Q: What is the starting design, and how does it sit on its target?

The target, an acylphosphatase from the PVC group: MKGHSKQHIRCIFHGRVQGVGFRYTTLHVAGRYDVAGHVRNMPDGTVELVAEGAPGEIEKFIAEVEKRMERYISHKTVERSNQIAGLEGFDIAF

The starting binder, a nanobody: EVQLQASGGGFVQPGGSLRLSCAASGATFGIIEEGWFRQAPGKEREFVSAIIRIPGERHYYADSVKGRFTISRDNSKNTVYLQMNSLRAEDTATYYCAWGGDFGAYNDYDYWGQGTQVTVSS

Folding the sequences together gives this model.
């Protein structure tokens, strides 16, 4: 797979997603892909995942996170954009 | 069960420094996230700083304190510190330490200290 234009994606995961190791799992998985962004616990009990990178990298990254956390996720909402913020690195945000 | 003791607060002039300590006792096995929060009268509790130890130690700061506050940990004493420099009136608050793994929810860690008062006043 060769490079593609970058995409910016924002996922909100719903379910019993806080207090189950979601942030740590996501950070670990992010290290295996060429993606930048963050994962954050939200005040409403959801988890926000923001990623920038090649669409194929983002797709693989999110799919692996979903697979590992599938028992806790009821659904996700996804916003995609070509407006790149220029994020660098992947980390937990507060 | 873990018990946290926060200390080191006090009265200080603007521009001054304080060092907060949060000492843990009890069974701390499995705790990998330690943080500081603060609450001023009439305001919501807010994030200040955290250490997360997931292969490698990572330090996090709220934008309002970056460059002025430094978080550190002494593993031999099970103690986390918050070095607060260049203090301002808006830093006046009760400071709480909180410890836990990623099993905590938003702003709701497994263990909380009682808090220590920091007052910055001219």
């Amino acid at each position: 797979m060769k490079g593609h234009s970058k995409q910016h994606i924002r996922c909100i995961f719903h379910g019993r997603v806080q207090g189950v190791g979601f942030r740590y799992t996501t950070l670990h998985v992010a290290g295996r892909y060429d993606v930048a962004g963050h994962v954050r616990n939200m005040p409403d009990g959801t988890v926000e995942l923001v990623a920038e990178g090649a669409p194929g990298e983002i797709e693989k990254f999110i799919a692996e996170v979903e697979k590992r956390m599938e028992r806790y996720i009821s659904h996700k909402t996804v916003e995609r954009s070509n407006q790149i913020a220029g994020l660098e690195g992947f980390d937990i945000a507060f | 069960e873990v018990q946290l003791q926060a200390s080191g607060g006090g009265f200080v002039q603007p521009g001054g420094s304080l060092r907060l300590s949060c000492a843990a006792s009890g069974a701390t096995f499995g705790i990998i996230e330690e943080g500081w929060f603060r609450q001023a009268p009439g305001k919501e509790r807010e994030f200040v700083s955290a250490i997360i130890r997931i292969p490698g130690e990572r330090h996090y700061y709220a934008d309002s304190v970056k460059g002025r506050f430094t978080i550190s940990r002494d593993n031999s004493k099970n103690t986390v510190y918050l070095q607060m420099n260049s203090l301002r009136a808006e830093d006046t608050a009760t400071y709480y330490c909180a410890w836990g793994g990623d099993f905590g929810a938003y702003n709701d860690y497994d263990y909380w200290g009682q808090g220590t008062q920091v007052t910055v006043s001219s």

A: All structures and binding outcomes here come from computer prediction, not measurement. Numbering runs sequentially along each chain, without an antibody scheme.

The binder's CDR1 meets a target helix: I32 rests on the target's Y24, while E33 hydrogen-bonds to that tyrosine and forms a salt bridge with the target's R23. The binder's F47, A50, I52 and Y60 gather around the target's F94, with I52 also reaching target residues Y24 and I92. Binder R58 and Y60 engage the target's D91. In CDR3, D102 pairs with the target's R23, F103 and G104 lie along the target loop at G19, and Y106 reaches target residues Q18 and N41 to P43.

Q: What does D102R do in CDR3?

A: Predicted binding is about the same, so the parent sequence stays. The aspartate's salt bridge to the target's R23 and its contacts with Y24 disappear, and the arginine finds no steady partner. The pose shifts and the binder's D108 pairs with R23 instead, which may compensate.

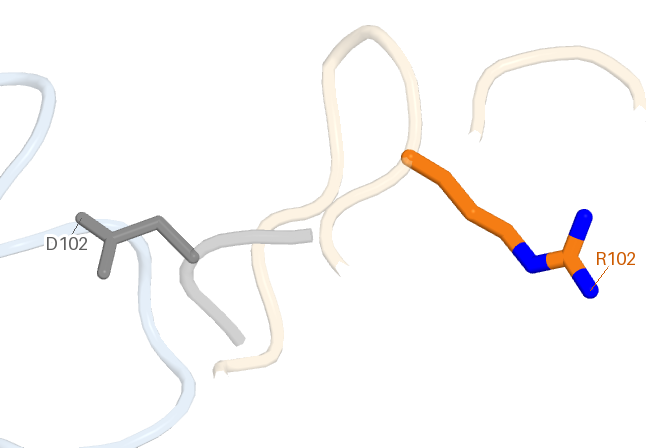
D102R with the old binder laid onto the new pose, the old side chain gray and the new orange; target residues, blue in these close-ups, are too distant to be drawn. Dashes in these pictures mark polar contacts in a single prediction; the discussion ignores those that don't recur across predictions.

Q: And I32V+G100L+A105N, across CDR1 and CDR3?

A: There is no clear predicted change, and none is kept. Valine rests on the target's Y24 as isoleucine does. The new leucine only grazes target residues R23 and Y24, and the asparagine stays at the fringe, near the target's Q18 and G19.

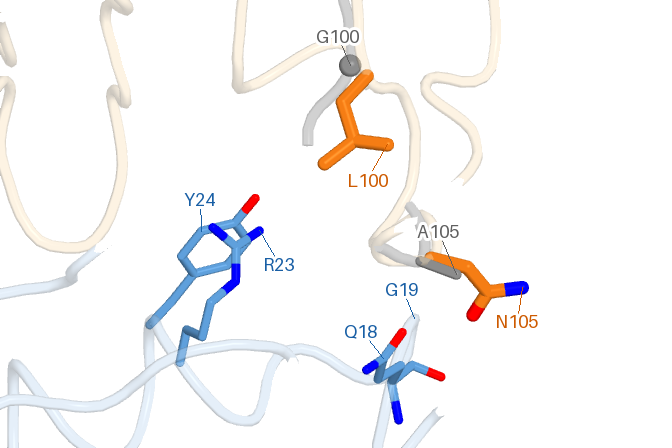
A105N and G100L with target residues Q18, G19, R23 and Y24.

Q: How does D102S fare?

A: It is level with the parent sequence in predicted binding and is not adopted. Serine gives up the salt bridge to the target's R23 and merely brushes G19 and V20. The starting design evidently tolerates losing this charge.

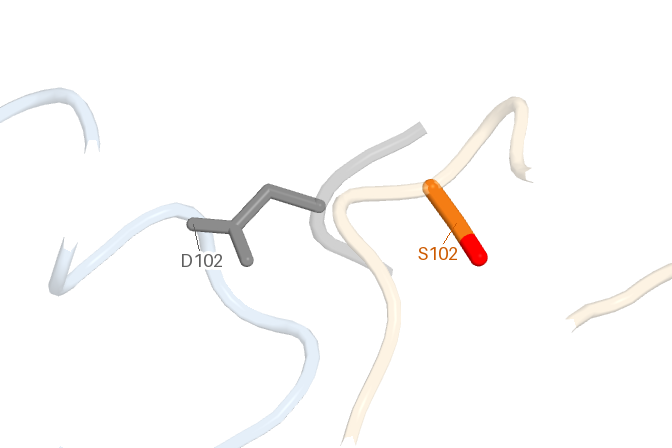
D102S with the old binder laid onto the new pose, and no target residue near enough to draw.

Q: What about I54P+D102S?

A: The pair is a poorer predicted binder and is dropped. No reliable pose emerges. Since D102S alone is neutral, suspicion falls on the proline. I54 only skims the target's Y24, so the cost may lie in constraining the CDR2 backbone next to the binder's existing P55.

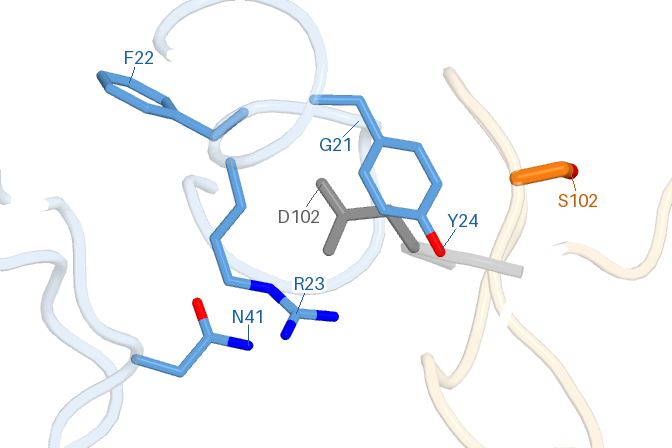
D102S in the variant laid onto the earlier pose, with target residues G21, F22, R23, Y24 and N41.

Q: What happens with I52R in CDR2?

A: A large predicted loss, so isoleucine stays. It nestles among the target's Y24, I92 and F94, whereas the arginine variant cannot be placed with confidence. A long, charged side chain probably suits this hydrophobic patch badly, especially with the target's positive R23 nearby.

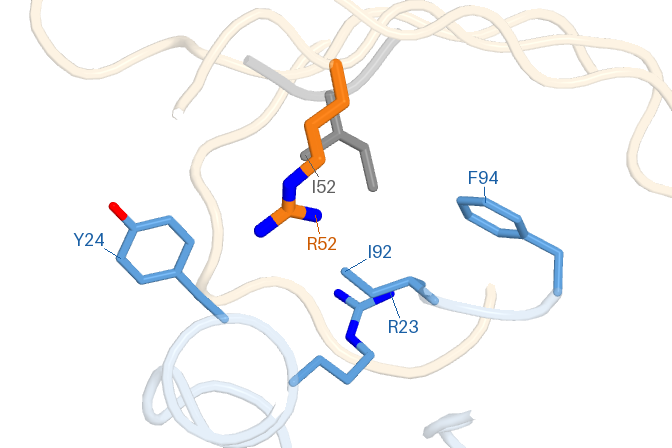
I52R with target residues R23, Y24, I92 and F94.

Q: What does F103L do in CDR3?

A: It gives a predicted gain and becomes the parent sequence. Phenylalanine lies against the target's G19 and V20, while leucine makes no lasting contact, so these contacts do not explain the improvement. In this design the neighboring D102 hydrogen-bonds to the backbone of the target's V20 and G21 instead of pairing with R23.

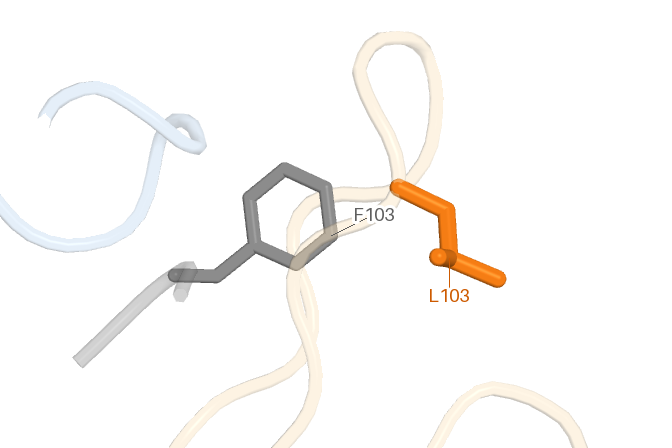
F103L with the old binder laid onto the new pose, and no target residue within drawing range.

Q: How does A50V+R58F turn out in CDR2?

A: This is a much poorer predicted binder and is discarded. The model settles on no trustworthy pose. R58 lies on the target's L27 and forms a salt bridge with D91, which phenylalanine cannot do. Valine also adds bulk beside the target's F94, and either substitution could be responsible.

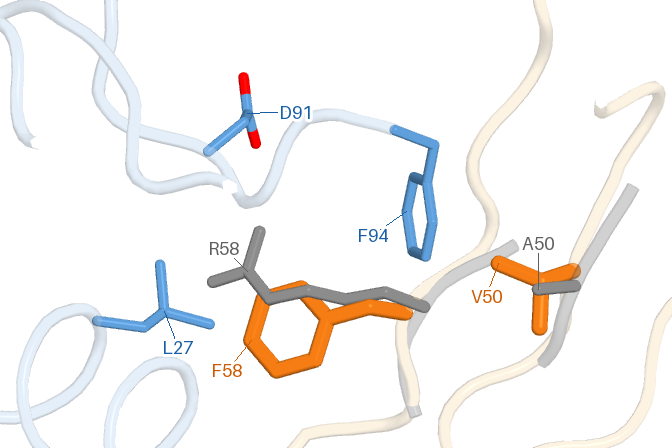
R58F and A50V with target residues L27, D91 and F94.

Q: And R58N+D102M+D108L?

A: The predicted loss is large, and the parent sequence stands. Again the pose is uncertain. Asparagine cannot replace the salt bridge to the target's D91, methionine lacks the carboxylate that can accept hydrogen bonds from the target's loop, and D108 has only a faint contact to lose. Both variants lacking R58 fare badly, which suggests it matters, though neither isolates it.

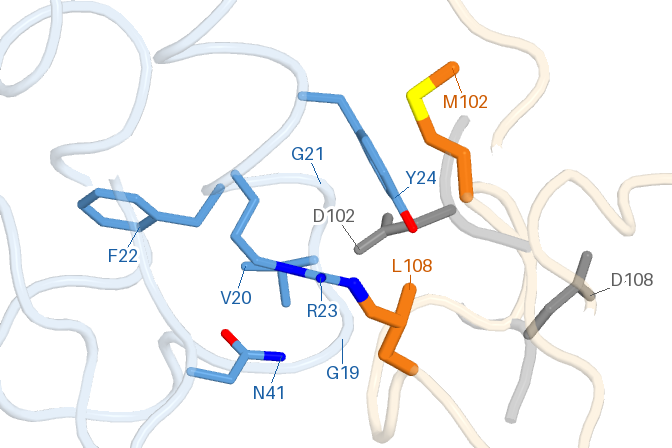
D102M and D108L with target residues G19 through Y24 and N41.

Q: What comes of I32L in CDR1?

A: Predicted binding hardly moves, so I32 remains. Leucine touches the target's Y24 more lightly than isoleucine, while the binder's I54 settles against that ring, perhaps making up the difference.

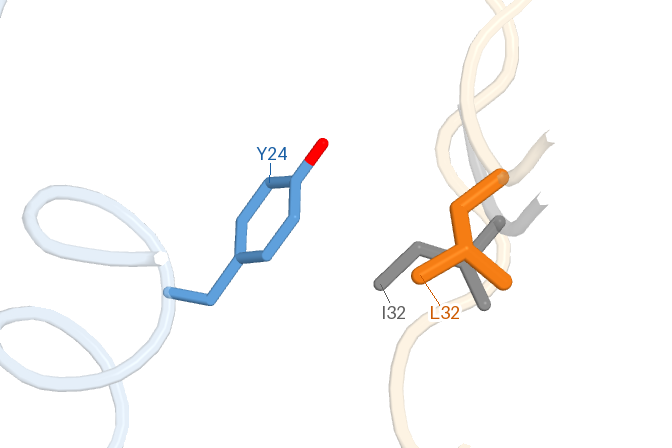
I32L with the target's Y24.

Q: What about I32Y+D108N?

A: Neither a predicted gain nor a loss, and the pair is left behind. Tyrosine loses the contact with the target's Y24, and I54 again moves in. Asparagine gives up only a glancing touch on the target's G19. In this parent sequence, neither position appears essential.

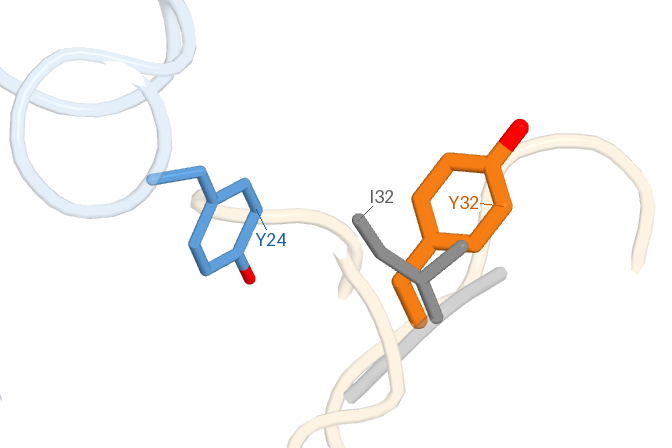
I32Y with the target's Y24.

Q: What does I54F+P55L do in CDR2?

A: It brings a large predicted gain, and both substitutions carry forward. Where I54 only skims the target's Y24, phenylalanine lies across Y24, L27 and H28. Leucine keeps the proline's contact with the target's L27 and adds H28. Covering this helix face with hydrophobic side chains plausibly helps, as might freeing the backbone from proline, even though D102 loses some contact with the target's loop. This step cannot divide the credit between the two.

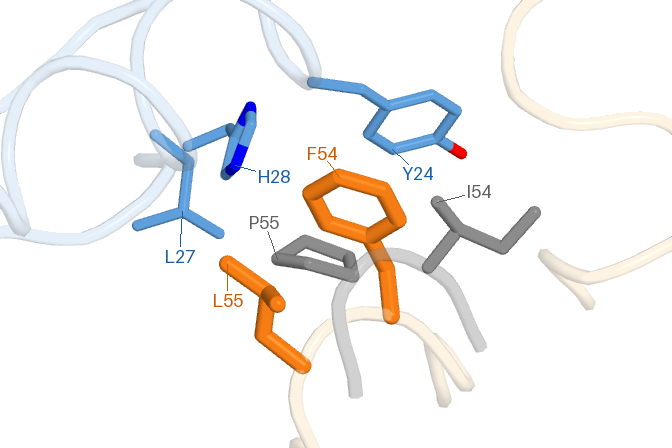
I54F and P55L with target residues Y24, L27 and H28.

Q: How does E33Q+L103G fare, in CDR1 and CDR3?

A: It is a far poorer predicted binder and is set aside. Glutamine keeps the hydrogen bond to the target's Y24 but, being uncharged, loses the salt bridge to R23. Glycine gains a backbone hydrogen bond with the target's G19, yet may loosen CDR3. The missing charge is a plausible cause, though it is not tested alone.

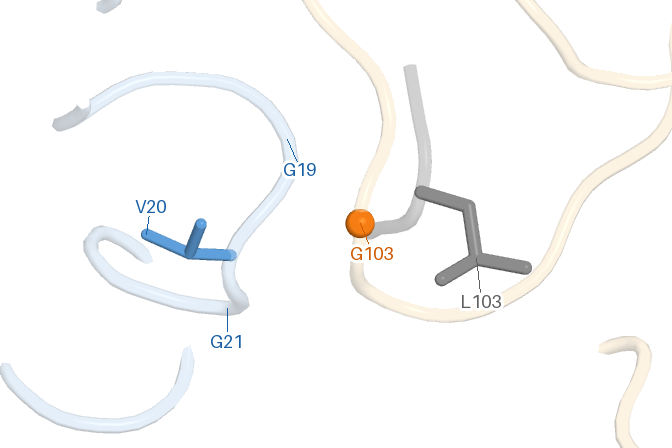
L103G with target residues G19, V20 and G21.

Q: And F54I+L103Y+Y106R?

A: The result is a better predicted binder, which becomes the parent sequence. Isoleucine, back at position 54, now covers the target's Y24, L27 and H28 just as phenylalanine does, so that contact needs no aromatic ring. Tyrosine at 103, like leucine, only brushes the target's G19. Arginine at 106 gives up the old contacts with target residues Q18 and N41 to P43.

Elsewhere, the binder's I52 regains the target's I92, and D102 recovers its salt bridge with R23. A better seating of the core may explain the gain, but no single substitution can claim it.

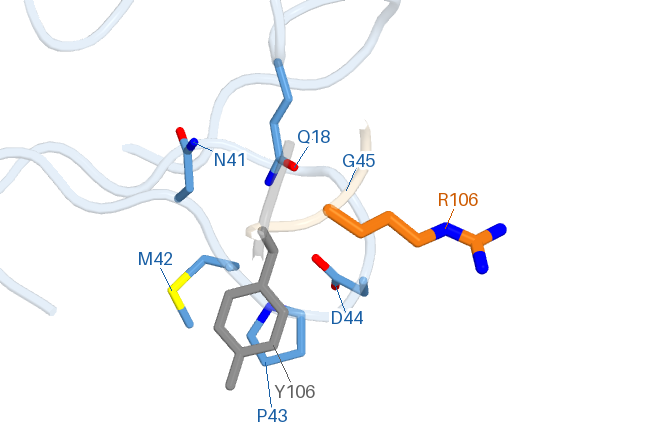
Y106R with target residues Q18 and N41 through G45.

Q: What happens with L55F in CDR2?

A: A predicted loss, so leucine is retained. Phenylalanine reaches the same target residues, L27 and H28, but the binder's I54 loses its hold on L27. The larger ring may crowd its neighbor off the helix.

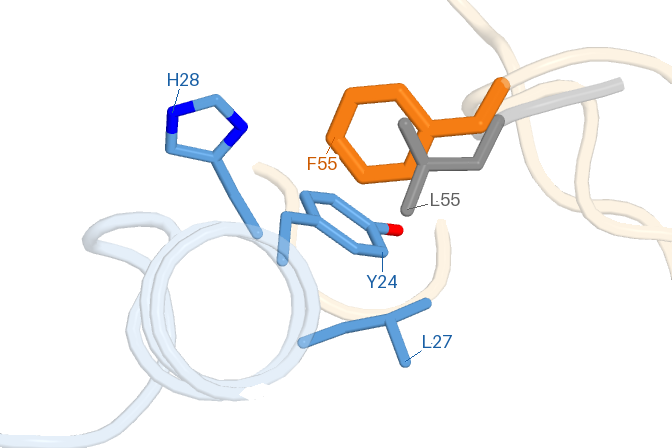
L55F with target residues Y24, L27 and H28.

Q: What about L55F+G104P?

A: Here the predicted loss is large, and neither is kept. Position 55 behaves as before, with I54 again losing the target's L27. Glycine at 104 grazes the target's G19, whereas proline grazes N41. Since L55F alone costs less, proline seems to add harm, perhaps by restricting a CDR3 backbone that needs glycine's freedom.

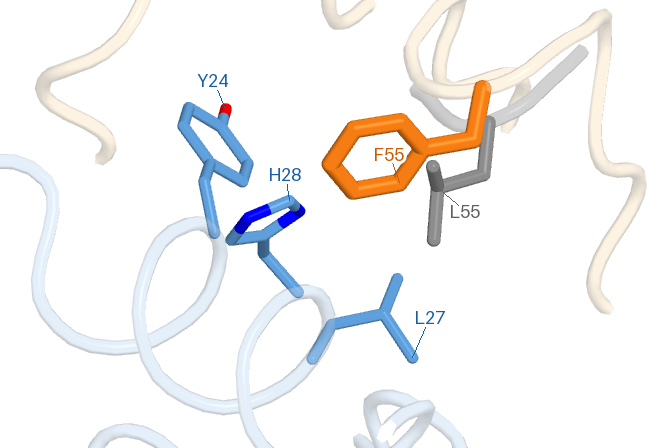
L55F with target residues Y24, L27 and H28.

Q: How does I32Y+I54L turn out?

A: It makes a much poorer predicted binder, leaving the parent sequence unchanged. Tyrosine again leaves the target's Y24. Leucine at 54 keeps Y24 but loses the target's L27 and H28, and the binder's I52 comes away from F94. I32Y is tolerated in an earlier variant where I54 moves in, so leucine's different branching may be the problem, or the two substitutions may compound each other.

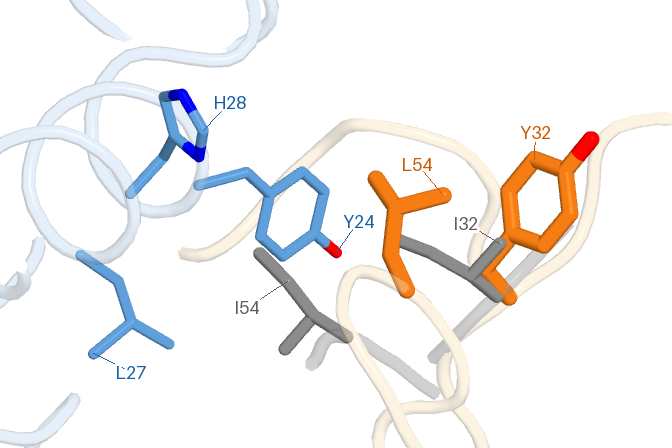
I54L and I32Y with target residues Y24, L27 and H28.

Q: What does D102L do in CDR3?

A: It produces a predicted loss and is not taken up. Aspartate lies against the target's G21 and Y24 and pairs with R23, while leucine barely reaches Y24. The binder's A50 also slips from the target's F94. Arginine and serine are tolerated here in the starting design, so either the salt bridge matters more in this parent sequence or the site prefers polar side chains.

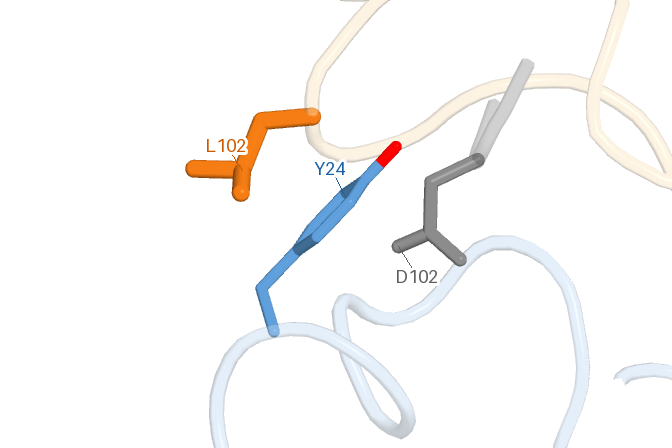
D102L with the target's Y24.

Q: Which design is best overall?

A: The one produced by F54I+L103Y+Y106R. Relative to the start it carries P55L+F103Y+Y106R, and it is a far better predicted binder, with a confidently modelled interface.

Its sequence is: EVQLQASGGGFVQPGGSLRLSCAASGATFGIIEEGWFRQAPGKEREFVSAIIRILGERHYYADSVKGRFTISRDNSKNTVYLQMNSLRAEDTATYYCAWGGDYGARNDYDYWGQGTQVTVSS

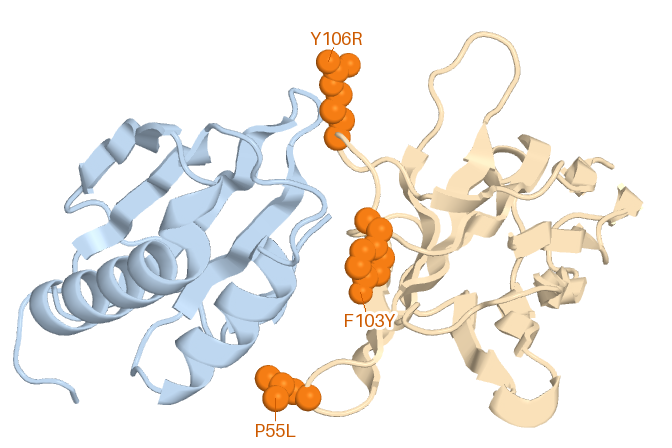
The whole final complex, with the target pale blue, the binder pale orange and the side chains that differ from the start as orange spheres.

Q: What does this target want from a binder?

A: The predictions favor hydrophobic cover over the target's helix face at Y24, L27 and H28, and over its I92 and F94. Binder I52 spans these two regions, with F47, A50 and Y60 around the target's F94. Isoleucine or phenylalanine at binder position 54, together with leucine at 55, covers the helix.

They also favor complementary charges around that core: binder E33 and D102 toward the target's R23, and binder R58, supported by Y60's hydrogen bond, toward its D91. The evidence for E33 and R58 comes only from combined substitutions, and D102's value may depend on the surrounding sequence. Binder position 32 is fairly tolerant, and the starting contacts of 103 and 106 appear dispensable.

The predictions argue against arginine at binder position 52, phenylalanine at 55 and leucine at 102. Less directly, they discourage proline at 54 or 104, leucine at 54, and removing the charge at 33 or 58.